A glutamine on one of the target's helices sat in the middle of this binding site, with a strand running alongside. The target was a MoaD/ThiS family protein from Chitinophagaceae, and the binder was a nanobody of 119 residues. Every structure and every change in binding described here was computed, and none was measured.

Target sequence: MKTSVLFFGQLIEIIGAKQLELEGHTDIQSLITMLHQQYPLLKQSKYVIAINQEVISHNRKLEENSVVAFMPPFSGG

Starting nanobody: EVQLLESGGGEVQPGGSLRLSCAASGFTGSTELESWYRQAPGKQREWVSVIYRGGSTRYAESVKGRFTISRDNAKNTLYLQMSSLRAEDTAVYYCAKWDKRGDIIRGYWGQGTLVTVKP

This is the structural model for those sequences.
Amino acid sequence: MKTSVLFFGQLIEIIGAKQLELEGHTDIQSLITMLHQQYPLLKQSKYVIAINQEVISHNRKLEENSVVAFMPPFSGG
Amino acid sequence: EVQLLESGGGEVQPGGSLRLSCAASGFTGSTELESWYRQAPGKQREWVSVIYRGGSTRYAESVKGRFTISRDNAKNTLYLQMSSLRAEDTAVYYCAKWDKRGDIIRGYWGQGTLVTVKP
């Protein structure tokens, strides 16, 4: 199962890339857990997650070719 | 063709040691990180250790002080030195390589090597 993971804003600097192409994750929580293990600074960051452009607030199953976006929360300045 | 091939698994007594290897070939980008995961029968795959491009390392709490990850860039090979092995370390061990090309990192998995620690 392939998953594309996109990063926006300052999260790009934490990851070192705009996009990860990953396999083997069946839900968003397992993906988040792996990313926090590989990138501890992401764990300390504030962000919002969208799956296929739908913002989520709890665990969801991932389907083949899901696109997951990690975005900084909106900041009105 | 990109390949990751694990080796070095086998049976060992509790308290014993094994060294796992992961030979990489066919990669054209730059290595961002390499890691070991393991999957015990009936369980989800779990992270074990990571080594980053700059050489820093991190370990899961359950293996700290017992496992050492290292890399030989000349041989393009990742290692996991395991010592003080316990029954709960029994699993198929997978290496993973995150290959960066431009702004995209792509993750690759090996096929796995079985480690059995007799109870």

Numbering runs sequentially along each chain and follows no antibody scheme. In the starting model, that glutamine, target Q38, lay against binder residues L33 and W98 and formed hydrogen bonds with binder Y37 and, through its backbone, Y52. The binder's W47 and R58 met neighbouring target Q37. In CDR3, residues D103 to G107 ran beside target K18 to E21, pairing backbone to backbone as strands do in a sheet. Each variant was made from the best design so far, called the template.

The variant combining W98->F and G107->A was compared with the starting design, and its predicted binding was better. Both positions lie in CDR3. The smaller ring at 98 kept its packing against target M34, Q38 and Y39 but gave up L20 and L22, while alanine preserved the backbone hydrogen bond with target E21. Nearby, binder L33 gained target Y39, binder Y37 shifted its packing from M34 to Q38, and binder W109 lost its bond to target E23. The fit around the helix may have improved, though neither substitution could be credited alone. Both entered the template.

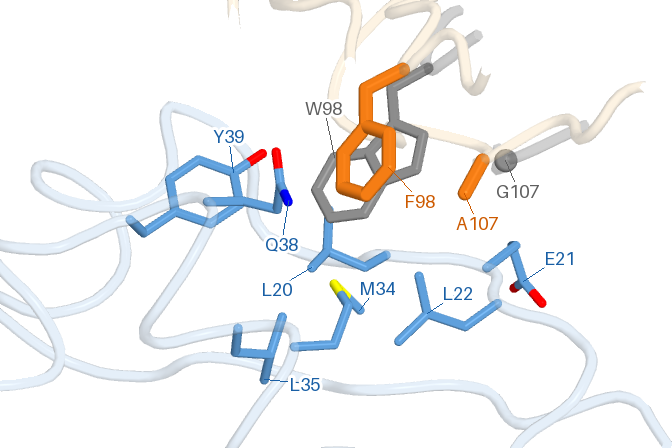
W98->F and G107->A near target L20, E21, L22, M34, Q38 and Y39, with old side chains in gray, new ones in orange and target residues in blue. Throughout, dashed lines are the polar contacts of just the one model drawn; some don't hold up in repeat predictions, and the text doesn't count them.

For R58->H with A107->G, the computed result was a large loss of binding. In CDR2, R58 had bonded to the backbone of target Q37 and rested against P40, but the variant could not be placed reliably on the target. Histidine may be too short to do the same work. Glycine at 107 had paired with target E21 in the starting design, which cast suspicion on the histidine without isolating it.

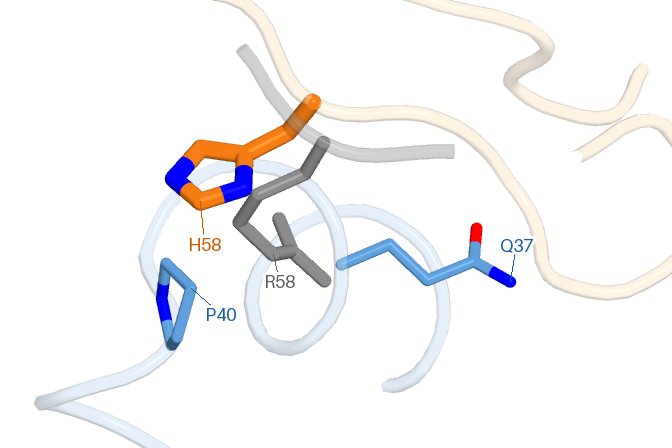
R58->H beside target Q37 and P40.

V50->A and I105->L, placed together in the template, shifted predicted binding sharply for the worse. V50 in CDR2 had only grazed target Q38, whereas I105 in CDR3 had packed against A17 and L20 and paired its backbone with Q19 and E21. No trustworthy arrangement of the complex emerged. Both substitutions removed a beta-branched side chain, a shape that favors extended backbone, so either could have been responsible.

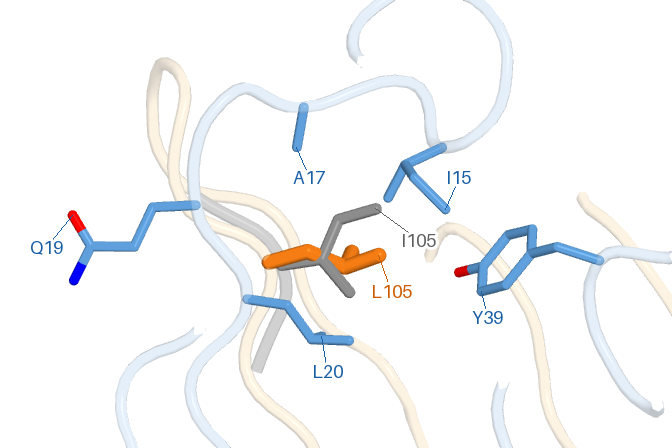
I105->L among target I15, A17, Q19, L20 and Y39.

Following I104->T, the nanobody was expected to bind far less tightly. I104 had lain against target Q19, within the paired stretch of CDR3, and without it the binder's position became uncertain. Threonine keeps the beta branch but is smaller and polar, suggesting that branching alone was not enough here.

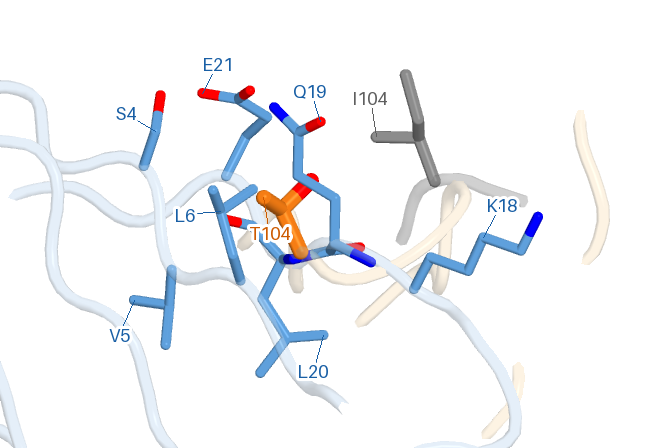
I104->T laid onto the earlier design's pose, near target K18, Q19, L20 and E21.

The L33->Q variant was set against the template, and its modelled binding was judged worse. This CDR1 leucine had touched both target Q38 and Y39. Glutamine kept only Q38, and binder F98 also lost contact with Y39. A polar amide was probably a poorer neighbour for that aromatic ring than leucine's hydrocarbon.

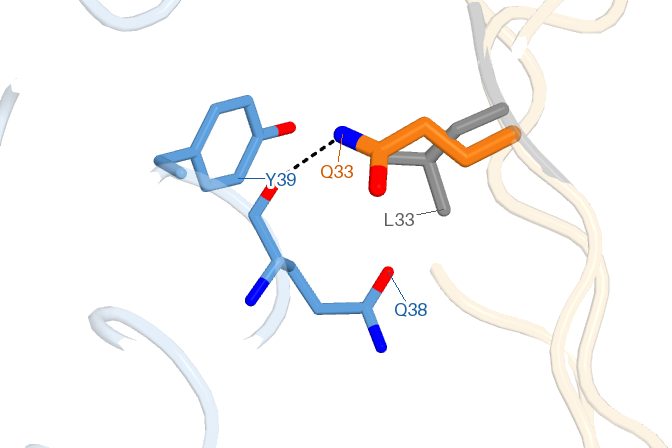
L33->Q next to target Q38 and Y39.

With I104->F, the prediction was a large loss relative to the template. The isoleucine had rested on target Q19, and the model gave no dependable picture of what phenylalanine did instead. Since threonine had also fared badly, this position seemed to need isoleucine's combination of compact shape and nonpolar surface.

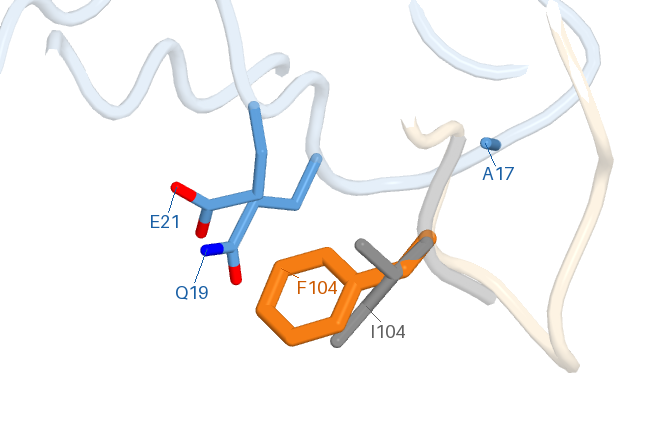
I104->F overlaid on the earlier design's pose, with target A17, Q19 and E21.

Introducing L33->W greatly weakened predicted binding. Leucine's packing against target Q38 and Y39 gave way to a complex too uncertain to interpret. The bulky indole may have crowded the helix. Together with the glutamine result, this pointed to a nonpolar side chain of moderate size at 33.

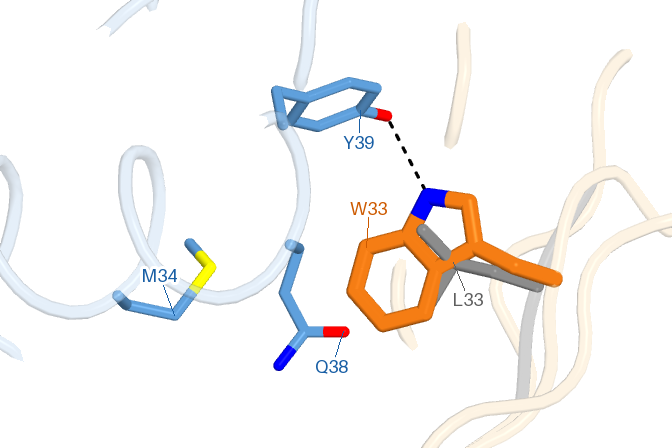
L33->W with target M34, Q38 and Y39.

After Y52->L, the binder was predicted to hold the target much more weakly. The CDR2 tyrosine had formed a hydrogen bond to the backbone of target Q38, and the variant found no well-defined placement. Leucine has neither the hydroxyl nor the reach for that bond, a plausible reason for the loss.

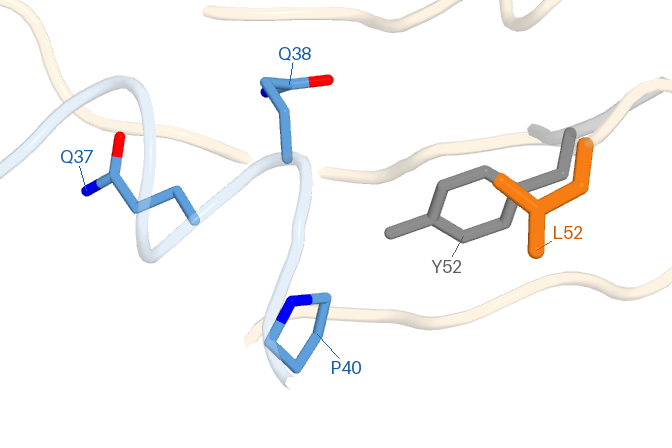
Y52->L near target Q37, Q38 and P40.

The S35->A variant was weighed against the template, and its computed binding was far worse. S35 in CDR1 had made only glancing contact with target Q38, yet the alanine version could not be positioned with confidence. So light a contact did not explain the result, although the missing hydroxyl may have supported the polar surroundings of Q38 or the nanobody's own fold.

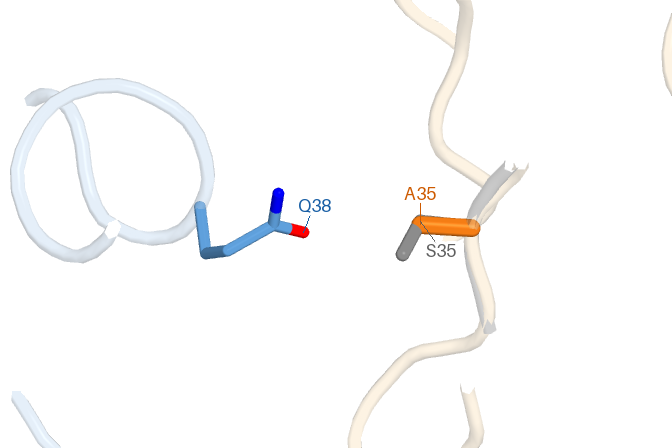
S35->A laid onto the earlier design's pose, beside target Q38.

For E32->T, the result was a predicted gain in binding. The CDR1 glutamate had no consistent partner on the target, and threonine merely brushed target Y39, while binder Y37 lost its packing against Q38. These contacts did not account for the gain, which might have come from removing a charge or settling the loop. T32 was carried forward.

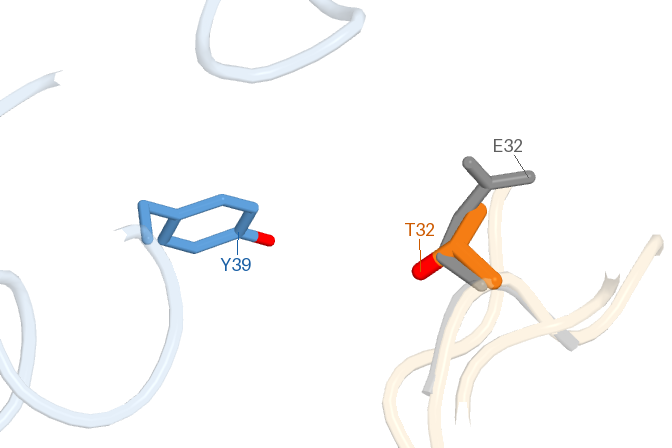
E32->T near target Y39.

F98->W and A107->G, placed in this new template, shifted modelled binding unfavorably. Tryptophan again reached target L20 and L22 as well as M34, Q38 and Y39, and glycine kept the backbone bond with E21, but binder L33 lost target Y39. This agreed with the first variant and showed that a side chain touching more of the target need not make a better design. The two effects were still inseparable, and F98 and A107 stayed.

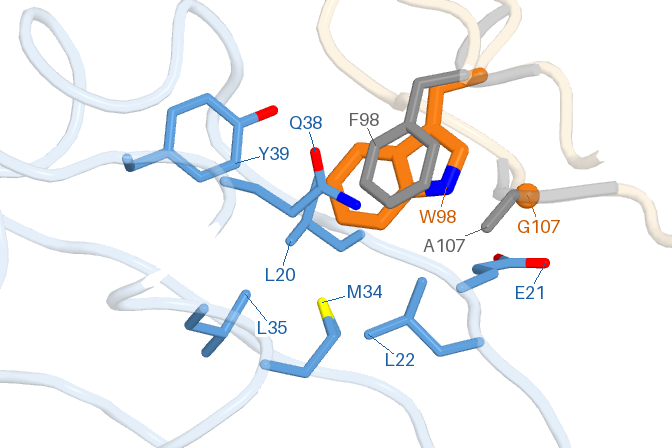
F98->W and A107->G among target L20, E21, L22, M34, Q38 and Y39.

Following Y52->T, much weaker binding was expected. The model no longer settled on a convincing complex. Threonine carries a hydroxyl but holds it close to the main chain, probably too far away to replace tyrosine's bond to the backbone of target Q38. As with leucine, the loss of the ring itself may also have mattered.

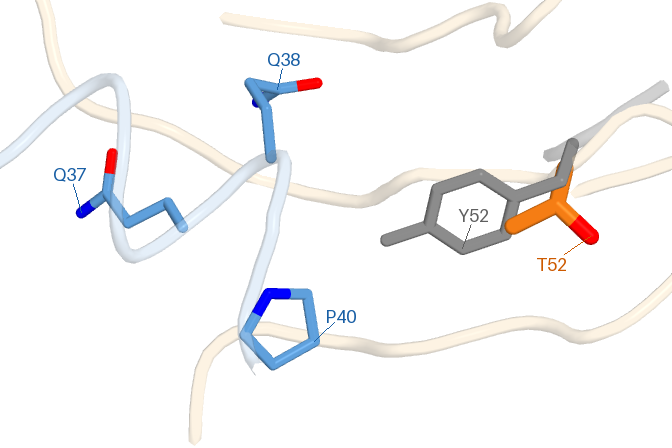
Y52->T beside target Q37, Q38 and P40.

The variant carrying V50->Y and Y52->F was judged far worse than the template in predicted binding. Both CDR2 positions had faced target Q38, V50 lightly and Y52 through its hydrogen bond, and their new contacts could not be established. Phenylalanine lacks the bonding hydroxyl, while tyrosine at 50 adds considerable bulk near the helix. Either could have caused the loss, so this was not a clean test of the hydroxyl.

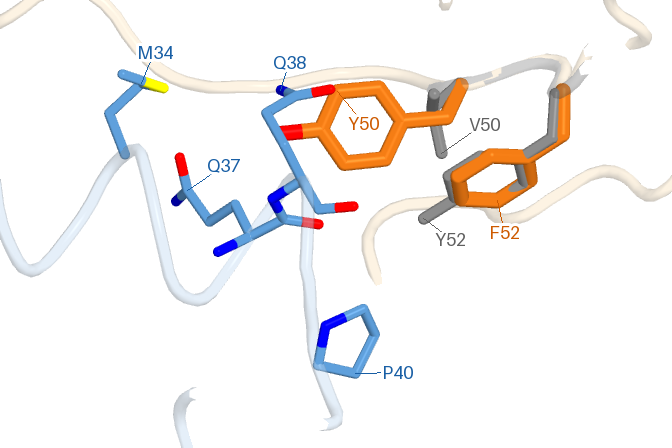
V50->Y and Y52->F overlaid on the earlier design's pose, with target M34, Q37, Q38 and P40.

With A107->R, the computed outcome was a gain in binding over the template. Alanine had offered only its backbone hydrogen bond with target E21. Arginine kept this, packed against L22, and formed hydrogen bonds to H25 and the backbone of E23. Its long hydrocarbon stem and hydrogen-donating tip appeared to suit a patch where a nonpolar side chain lay beside polar acceptors. R107 joined the template.

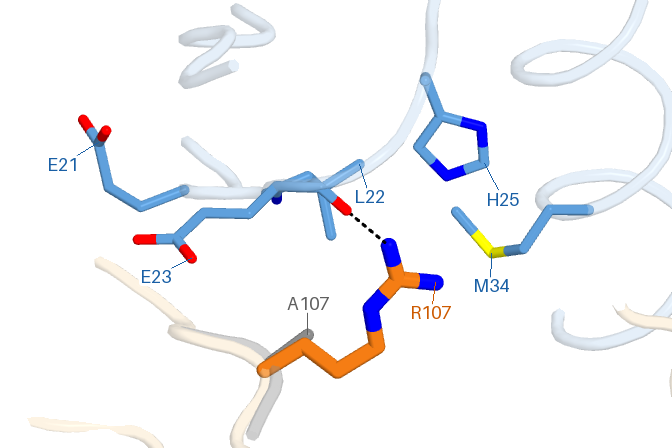
A107->R with target E21, L22, E23 and H25.

Putting Y52->E and R58->T into the template lowered predicted binding steeply. Glutamate lost tyrosine's bond to the backbone of target Q38 and only skimmed Q38 and P40. Threonine made no lasting contact where arginine had held target Q37 and P40. Binder F98 gained packing against Q38, but this apparently could not offset CDR2 letting go of the helix. The share owed to each substitution was unknown.

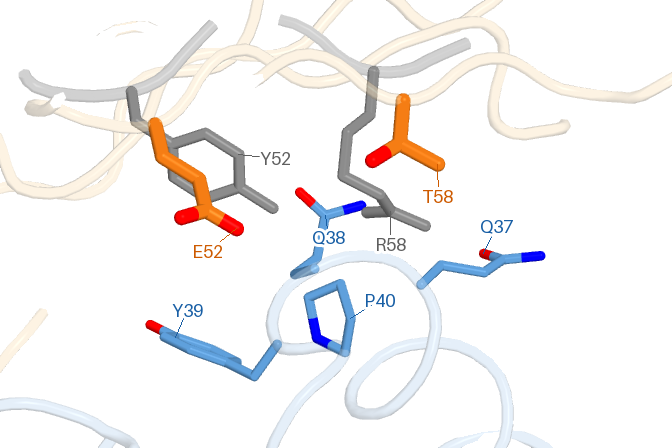
Y52->E and R58->T near target Q37, Q38, Y39 and P40.

After R106->Y, the nanobody was expected to bind about as tightly as the template. Both side chains lay against target E21 from this CDR3 position, and binder F98 picked up contact with target Y39. Although an arginine beside a glutamate suggests charge pairing, the modelled contact was packing, which tyrosine seemed to supply equally well. The template kept R106.

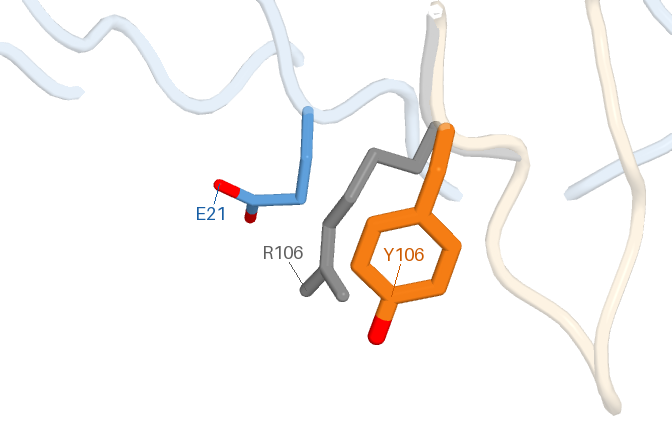
R106->Y beside target E21.

The R107->L variant was compared with the template, and its predicted binding was worse. Leucine retained the backbone bond with target E21 and the packing against L22 but lost the hydrogen bonds to E23 and H25. Binder F98 gained contacts with target M34 and Q38 without making up the difference. Arginine's advantage over both alanine and leucine therefore probably lay in its polar tip, and R107 was retained.

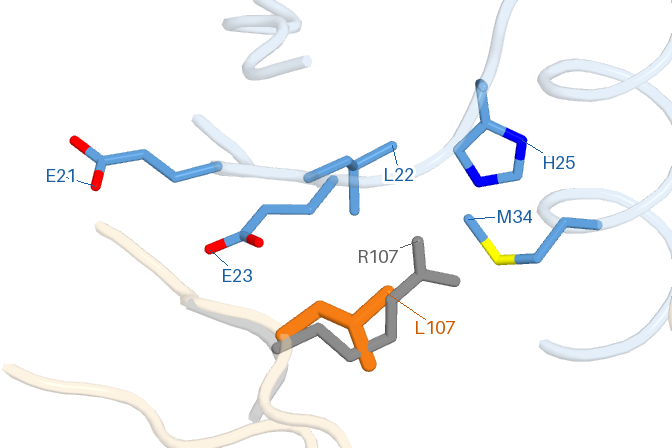
R107->L with target E21, L22, E23 and H25.

The best design overall carried E32->T, W98->F and G107->R, the last reached by way of alanine. Its predicted binding was far better than that of the starting nanobody, and its interface was modelled with moderate confidence.

Final nanobody: EVQLLESGGGEVQPGGSLRLSCAASGFTGSTTLESWYRQAPGKQREWVSVIYRGGSTRYAESVKGRFTISRDNAKNTLYLQMSSLRAEDTAVYYCAKFDKRGDIIRRYWGQGTLVTVKP

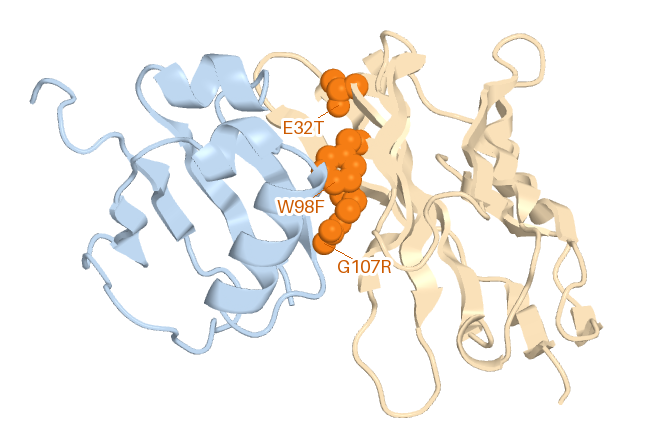
The whole final complex, with the target in pale blue, the binder in pale orange and the side chains that differ from the start as orange spheres.

The predictions favored a binder that engaged the target's strand and helix together. Along the strand and the loop before it, binder D103, I105 and R107 supplied backbone pairing, D103 formed a salt bridge with target K18, and K100 bonded to the backbone of target G16. Isoleucine was preferred at binder position 104, and 106 accepted either arginine or tyrosine. Position 107 did best with a long hydrogen-bond donor able to reach target E23 and H25.

At the helix, the final model surrounded target Q38 with a medium-sized nonpolar residue, binder L33, and hydrogen bonds from S35, Y37 and Y52, while binder W47 and R58 held target Q37. Threonine was favored over glutamate at binder position 32. Phenylalanine at 98 was favored only as part of a pair, and its contacts varied between models. The predictions argued against shortening the CDR2 side chains that reached the target's backbone, removing the hydroxyl at binder position 35, or putting either a polar residue or a large aromatic ring at 33 or 104.